The target was a bacterial putative phage-associated protein, or possibly one domain of it: MNSLKAVDIAKYITEELGSMTAMKLQKLVYYSQAWSLVWDDCKLFDDPIEAWANGPVVRELYNLHKGSYIVSSDTFSDGDISKLSENQKDTVDTVLNAYKDKTPQWLSDQTHAERPWIEAREGLCETERGERIISLETMAEYYGSL

The starting binder was this miniprotein: RRREDRREALREHAERGEPRTFSDSEIRRLGRRAAETGEYDDIQSYFNALEAVARQTGSEEAYERLFRAFNEFFERYAQ

Modelled complex:
Amino acid sequence: MNSLKAVDIAKYITEELGSMTAMKLQKLVYYSQAWSLVWDDCKLFDDPIEAWANGPVVRELYNLHKGSYIVSSDTFSDGDISKLSENQKDTVDTVLNAYKDKTPQWLSDQTHAERPWIEAREGLCETERGERIISLETMAEYYGSL
Amino acid sequence: RRREDRREALREHAERGEPRTFSDSEIRRLGRRAAETGEYDDIQSYFNALEAVARQTGSEEAYERLFRAFNEFFERYAQ
Repeated sequence: MNSLKAVDIAKYITEELGSMTAMKLQKLVYYSQAWSLVWDDCKLFDDPIEAWANGPVVRELYNLHKGSYIVSSDTFSDGDISKLSENQKDTVDTVLNAYKDKTPQWLSDQTHAERPWIEAREGLCETERGERIISLETMAEYYGSL
Repeated sequence: RRREDRREALREHAERGEPRTFSDSEIRRLGRRAAETGEYDDIQSYFNALEAVARQTGSEEAYERLFRAFNEFFERYAQ
């Protein structure tokens, strides 16, 4: 099975939805991973997700978009959409349809209330910098229990 | 549970919550922190709050605040 990178997912998302804020892109990538773990019993991409103050962030994607408020498919030109299977595209499309009209603040607020981010932030103040990796096991357990 | 049932959980999750509001004092606090630290997350928090208020109210003044914040922080945020 081909291992996907977060950049492949980010390119797919921006191709499907067009330009958006980098923060929104990051949350859509996060929820794509979360629901892939629940529905497909498999992670969608290999890159780790870190628990930053404003919610989950894939650092590898941040390194591509830092310095930009708005991202597009050009931001993620290194991504390869052809690596996604039809099932993986269906999973991501389902996530996009559910969240595409949500603001970055709404998405951030949701992740702040959810166990995967909270556990990775244990001992940190709300605005304190943190870079701990969010547990895929906790994501599967939490979102699978909803 | 069937796969269709699990995808219903996503739909219900996406319908949770009310749009968050921010008071003027919260907006000012976020702006001061963004200016004080210059950190990406602090600037992002300020922008997100301004965007949330602008979308919720539809007010021309709220969009002008967001525009001014972009101009004020563009160099630091863009780096």

All structures and changes in binding described here were computed predictions, not measurements.

The first candidate carried Phe73Leu, in the binder's fourth helix, where the phenylalanine had no consistent contact with the target. The mutation was predicted to be harmless. Leucine made no lasting contact either, which probably explained why the ring was dispensable. With nothing gained, the starting design remained the incumbent, the best design so far and the basis for each new candidate.

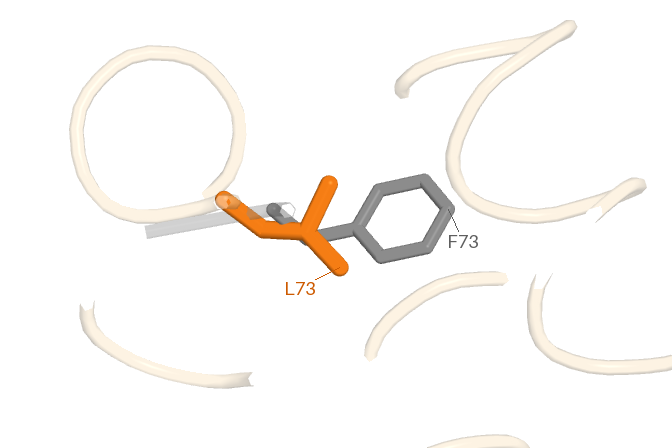
Phe73Leu is shown with the old side chain gray and the new one orange; target residues, blue in the close-ups, are too distant to appear here. Here and below, any dashes link polar atoms that lie close in one sampled model; the text counts only contacts that most of the models share.

The next candidate combined Arg3Met, in the binder's opening loop, with Ala9Trp and Leu10Trp in its first helix. Arg3 had formed a salt bridge with target Asp40 and a hydrogen bond to Asn87. Ala9 had only grazed target Trp35 and Leu146, whereas Leu10 had nestled among Trp35, Trp39, Thr94, Ala98 and Tyr99. Predicted binding was weaker, and the binder could not be placed reliably. Two added tryptophans may have overcrowded this largely hydrophobic patch, though the lost salt bridge could also have mattered.

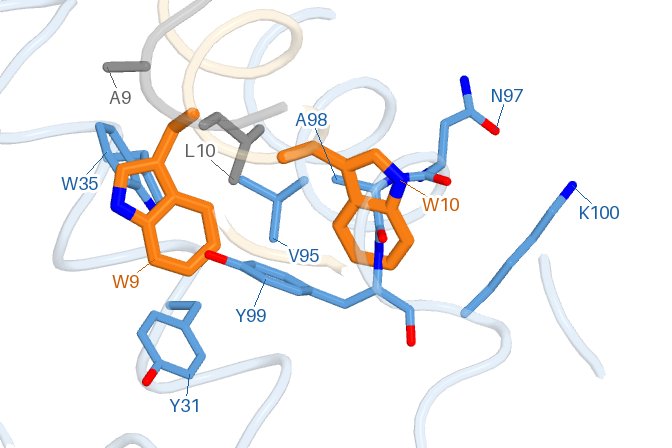
Leu10Trp and Ala9Trp are laid onto the incumbent's pose, near target Tyr31, Trp35, Ala98 and Tyr99.

Ala14Leu changed a first-helix alanine that had rested against target Ala98 and Tyr99 while its backbone hydrogen-bonded to Lys102. By the model, this candidate was less likely to bind. No trustworthy arrangement of the complex emerged, but crowding was a plausible cause: where a helix approaches closely enough to use its backbone, a larger side chain can push it away.

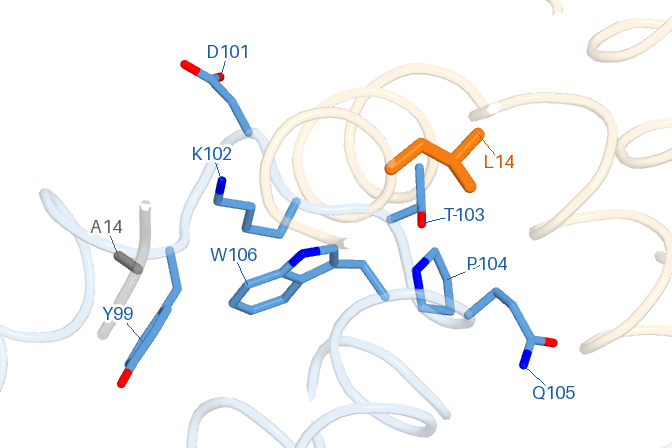
Ala14Leu is overlaid on the incumbent's pose, beside target Tyr99, Lys102 and Trp106.

Arg7Ala and His13Ala, in the first helix, came with Tyr77His in the binder's tail. Arg7 had lain against target Trp39 and Thr94, hydrogen-bonding to the latter and pairing with Asp90. His13 had touched target Tyr31, Tyr99 and Leu146, with hydrogen bonds to Tyr99 and Glu114, and Tyr77 had met target Tyr69. The combination was predicted to be very harmful and left the binder's placement uncertain. Alanine offers neither reach nor polar groups, so stripping two well-connected side chains was the likely cause, although their shares could not be separated.

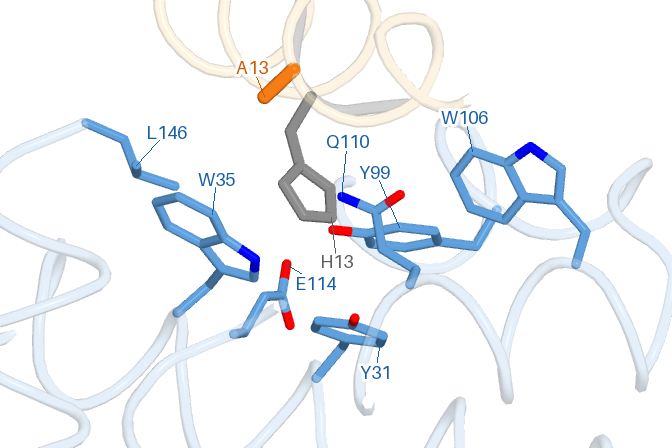
His13Ala is shown among target Tyr31, Tyr99, Glu114 and Leu146.

In the binder's third helix, Asp41Pro, Ser45Phe and Asn48Ser were tried together. Asp41 had touched target Ala53 and hydrogen-bonded to Asn54 through both backbone and side chain. Ser45 had also bonded to target Asn54, and Asn48 had leaned on target Gln105. These mutations were predicted to diminish binding, and the new contacts were unresolved. Proline lacks a backbone amide hydrogen and phenylalanine lacks a hydroxyl, so the bonding around Asn54 may have come apart.

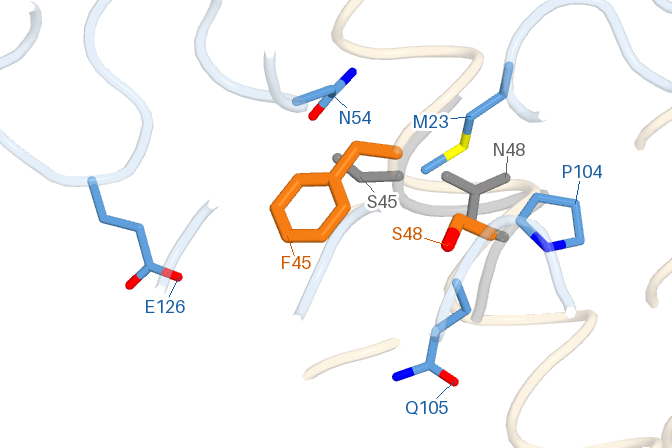
Asn48Ser and Ser45Phe appear with target Met23, Asn54, Pro104 and Gln105.

Leu10Phe altered only the binder leucine seated among target Trp35, Trp39, Thr94, Ala98 and Tyr99. It was predicted to be harmful, and the model found no convincing way to dock the binder. Phenylalanine is hydrophobic too, so shape was the likelier problem. A site lined with aromatic residues does not necessarily have room for another rigid ring.

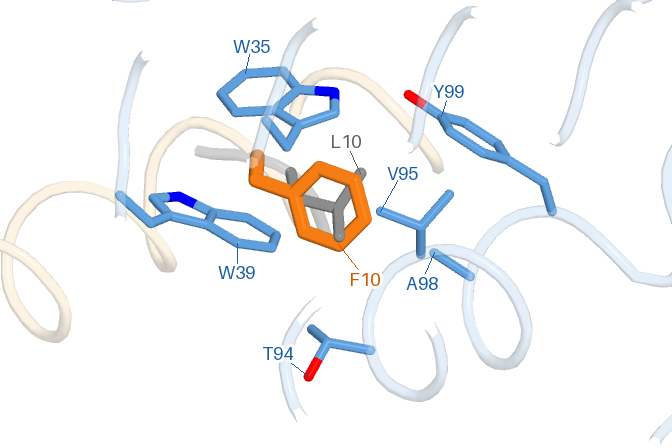
Leu10Phe faces target Trp35, Trp39, Thr94, Ala98 and Tyr99.

Another candidate put Arg7Val, Ala9Phe and His13Asp into the first helix. These replaced the arginine paired with target Asp90, the alanine skimming Trp35 and Leu146, and the histidine bonded to Tyr99 and Glu114. Predicted binding was much weaker, with no dependable structure to inspect. Valine could not keep the salt bridge, aspartate may have been repelled by target Glu114, and phenylalanine added bulk. Any of the three might have contributed.

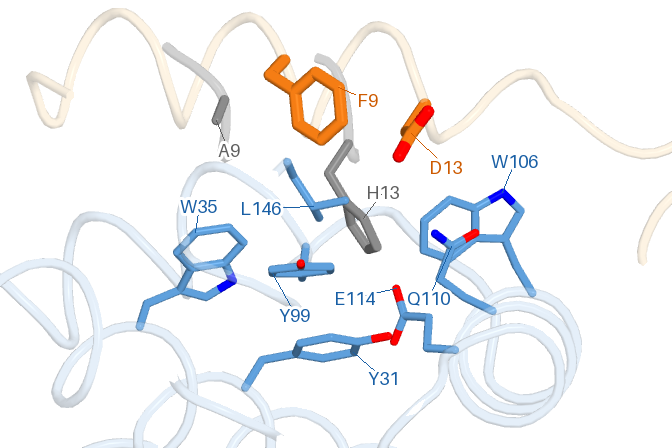
His13Asp and Ala9Phe are drawn with target Trp35, Tyr99, Glu114 and Leu146.

Arg33Gln lay in the binder's second helix, where the arginine had just brushed target Thr127. Predicted binding was essentially unchanged, and the incumbent stayed. Glutamine found no regular partner, suggesting a peripheral position. Elsewhere, binder Ala9, His13 and Tyr40 gained packing against target Leu146, Glu114 and His65, respectively, without evident benefit.

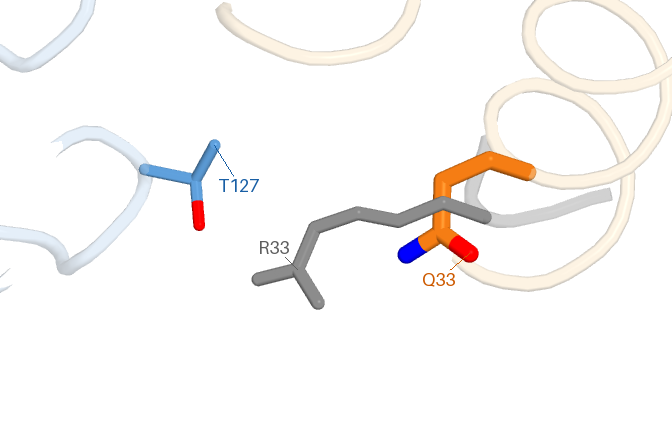
Arg33Gln is shown near target Thr127.

Arg33Trp was then combined with Asp41Leu and Phe47Tyr in the third helix. Arg33 had made only its glancing contact with target Thr127, while Asp41 had engaged target Ala53 and Asn54, and Phe47 had lain against target Tyr69. The model rated this candidate far less likely to bind and could not settle its position. Leucine may have suited the polar surroundings of Asn54 poorly, but the bulky tryptophan or the added hydroxyl could equally have interfered.

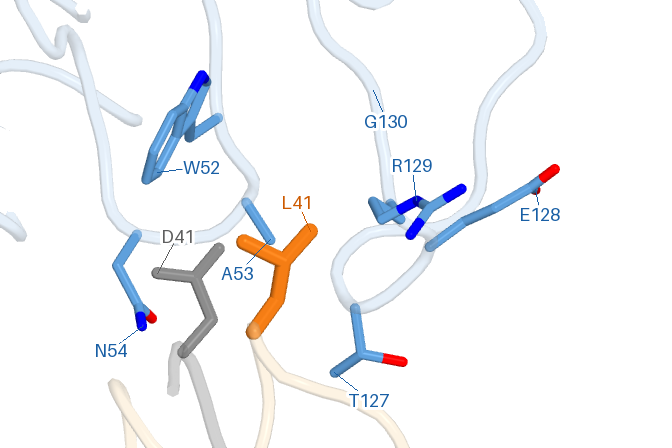
Asp41Leu appears beside target Trp52, Ala53, Asn54 and Arg129.

Arg7Gln, Asn48Asp and Arg55Glu spanned the first and third helices. Binder Arg7 had contacted target Trp39, Asp90 and Thr94, while Asn48 and Arg55 had met Gln105 and Thr103, respectively, in the target. Together the mutations were predicted to diminish binding, and no clear bound geometry resulted. Each made the binder more negative, which may have been unwelcome on a surface bearing Asp90, Asp101 and Asp109.

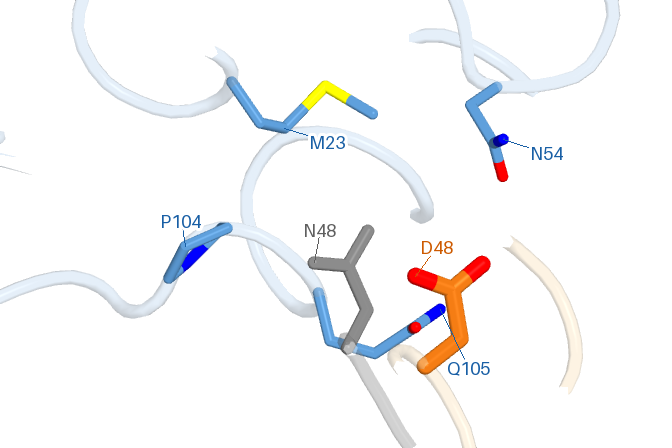
Asn48Asp is superimposed on the incumbent's pose, with target Met23, Asn54, Pro104 and Gln105.

Glu39Met replaced a glutamate, in the loop before the binder's third helix, that had formed a salt bridge with target Arg129. The mutation was predicted to be harmless but was not kept. Methionine packed against that same arginine, while binder Asn48 gained contact with target Met23, and binder Phe74 with target Ser68. The new packing may have offset the lost charge pair.

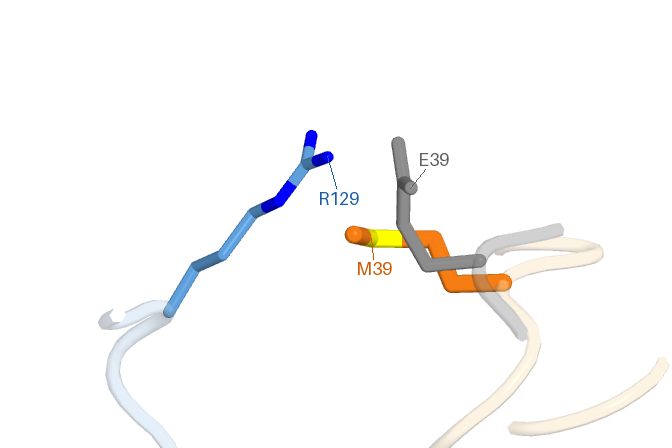
Glu39Met is drawn next to target Arg129.

Leu10Val was tried with Phe70Arg, in the fourth helix, and Tyr77His. The leucine had occupied the patch around target Trp35 and Trp39, and both aromatic residues had touched target Tyr69. By the model, this candidate was about as likely to bind as the incumbent, which stayed. Val10 kept all of leucine's partners except Thr94, suggesting that the patch accepted a smaller aliphatic group more readily than a ring. Arg70 lay along target Tyr69 and Ile70, but His77 held no stable contact. Binder Tyr40 gained target His65 as a neighbor, and binder Glu51 lost Pro104.

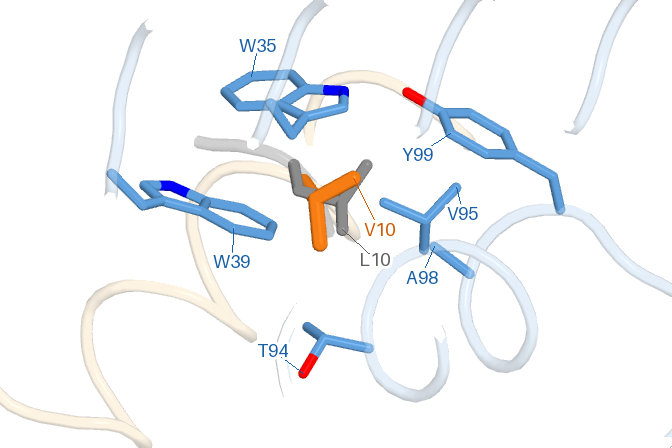
Leu10Val is shown with target Trp35, Trp39, Thr94, Ala98 and Tyr99.

Arg3Lys exchanged the opening-loop arginine, which had bonded to target Asp40 and Asn87, for another positive residue. The predicted effect was neutral, and the mutation was not retained. Lysine formed a salt bridge with target Asp90 instead, so this end of the binder seemed able to use either acidic partner.

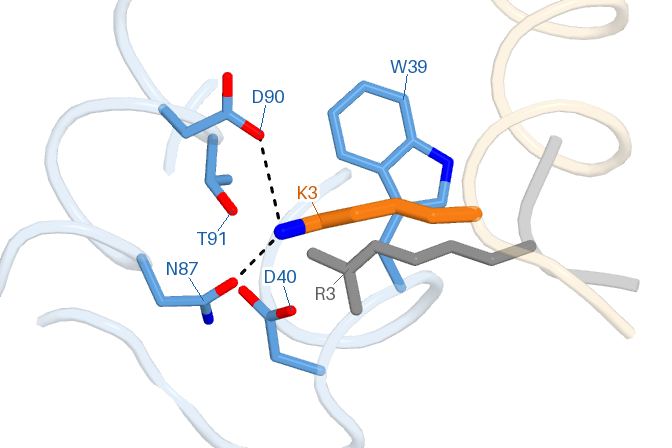
Arg3Lys appears near target Asp40, Asn87 and Asp90.

Ser45Arg lengthened a third-helix side chain that had hydrogen-bonded to target Asn54. It was predicted to be helpful, and this candidate became the incumbent. Arginine preserved the bond to Asn54 and also reached target Thr127, although binder Asp41 lost its side-chain bond to Asn54. A long chain with a polar tip probably suited the site because it could add packing while still hydrogen-bonding, which the earlier phenylalanine could not do.

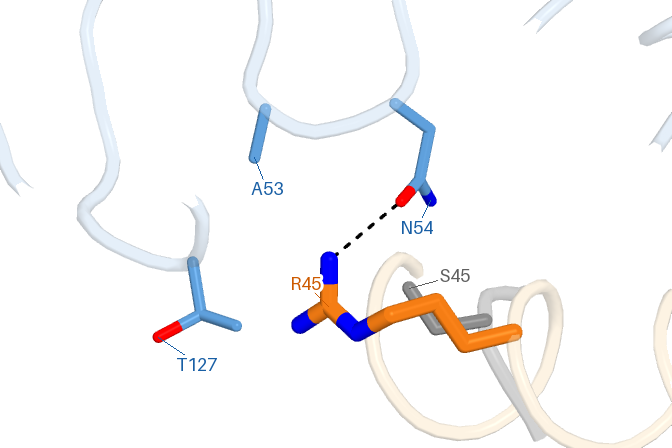
Ser45Arg is drawn with target Ala53, Asn54 and Thr127.

On that background came Leu10Val, Phe47Met and Asn48Met. Leu10 had filled the target's Trp35 and Trp39 patch, while in the third helix Phe47 had touched target Tyr69 and Asn48 target Gln105. Predicted binding was much stronger, and all three mutations joined Arg45 in the new incumbent.

Val10 still packed against target Trp35, Trp39, Ala98 and Tyr99, and Met47 kept the contact with Tyr69. Met48 spread across target Met23, Asn54, Pro104, Gln105 and Ser108. Among other shifts, binder Arg20 gained target Gln105 and binder Phe74 gained Ser68, while binder Tyr77 left Tyr69. A flexible, nonpolar methionine may have filled space that asparagine left open, but Asn48Met was never tested alone, so the gain belonged to the set.

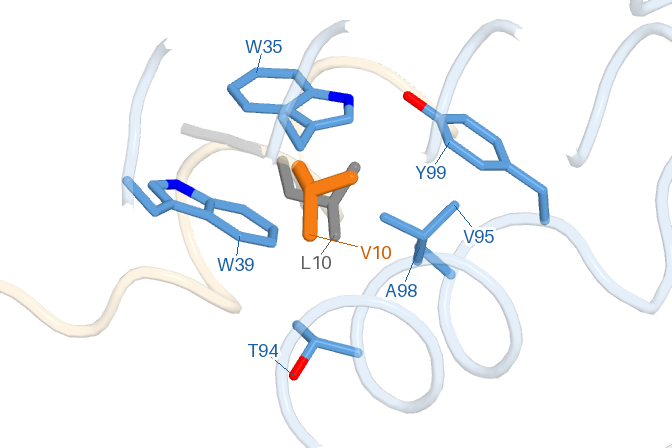
Leu10Val sits among target Trp35, Trp39, Ala98 and Tyr99.

The following candidate carried Arg1Ser, Asp41Ser and Glu51Gln. Arg1, at the binder's tip, had no persistent partner. In the third helix, Asp41 had retained its contact with target Ala53 and its backbone bond to Asn54, while Glu51 had hydrogen-bonded to target Tyr69 and touched Pro104. The set was predicted to diminish binding sharply, and the modelled complex was too uncertain to interpret. The two acidic positions were the likelier causes because both lay in the interface. Glutamine, for instance, generally accepts a hydrogen bond from tyrosine less strongly than glutamate does.

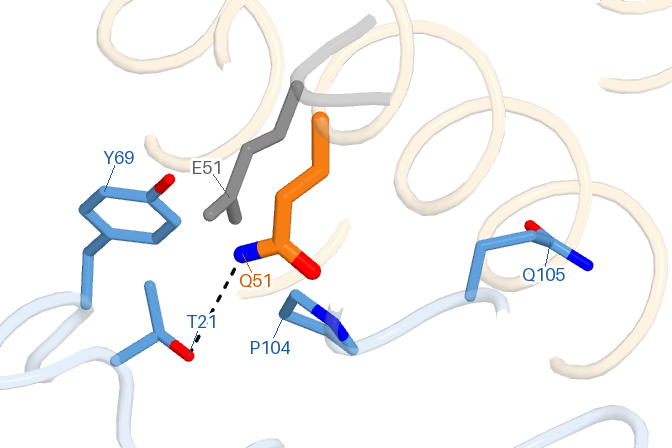
Glu51Gln is shown beside target Thr21, Tyr69, Pro104 and Gln105.

Ala9Gln extended a first-helix residue that had been in faint contact with target Trp35. It was predicted to be harmless, and the incumbent was kept. Glutamine packed against Trp35 and hydrogen-bonded to target Trp39. The contacts did not explain why these additions brought no gain.

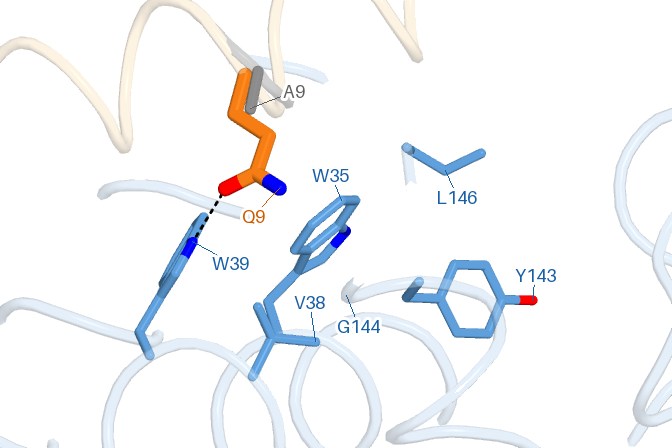
Ala9Gln appears with target Trp35, Val38, Trp39 and Leu146.

The best design overall carried Leu10Val, Ser45Arg, Phe47Met and Asn48Met, and its predicted binding was much stronger than that of the start. Its sequence was: RRREDRREAVREHAERGEPRTFSDSEIRRLGRRAAETGEYDDIQRYMMALEAVARQTGSEEAYERLFRAFNEFFERYAQ

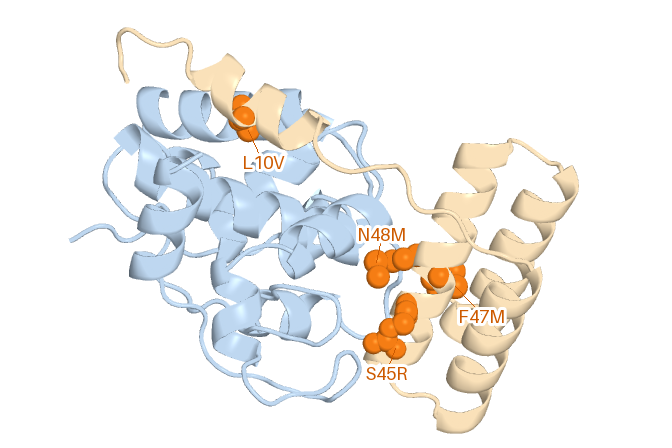
The whole final complex is shown with the target pale blue, the binder pale orange and the side chains that differ from the start as orange spheres.

The predictions favored a binder that gripped this target mainly through its first and third helices. In the first, they favored leucine or valine at position 10, against target Trp35, Trp39, Ala98 and Tyr99, and a small alanine at 14. A ring at 10 and a leucine at 14 were changes to avoid. Binder His13, bonded to target Tyr99 and Glu114, and binder Arg7 also seemed worth keeping, though both were only mutated in combinations.

In the third helix, the clearest preference was for the long, hydrogen-bonding arginine at 45, reaching target Asn54 and Thr127. Grouped mutations further favored methionine at 47, against target Tyr69, and at 48, between target Met23 and Pro104. They argued against replacing binder Asp41 and Glu51, or making positions 7, 48 and 55 more negative together. Binder positions 3, 9, 33, 39 and 73 each tolerated a substitution without benefit. On the whole, the predictions favored compact side chains where the first helix lay close to the target and longer, flexible ones in the middle of the third, with the surrounding polar residues preserved.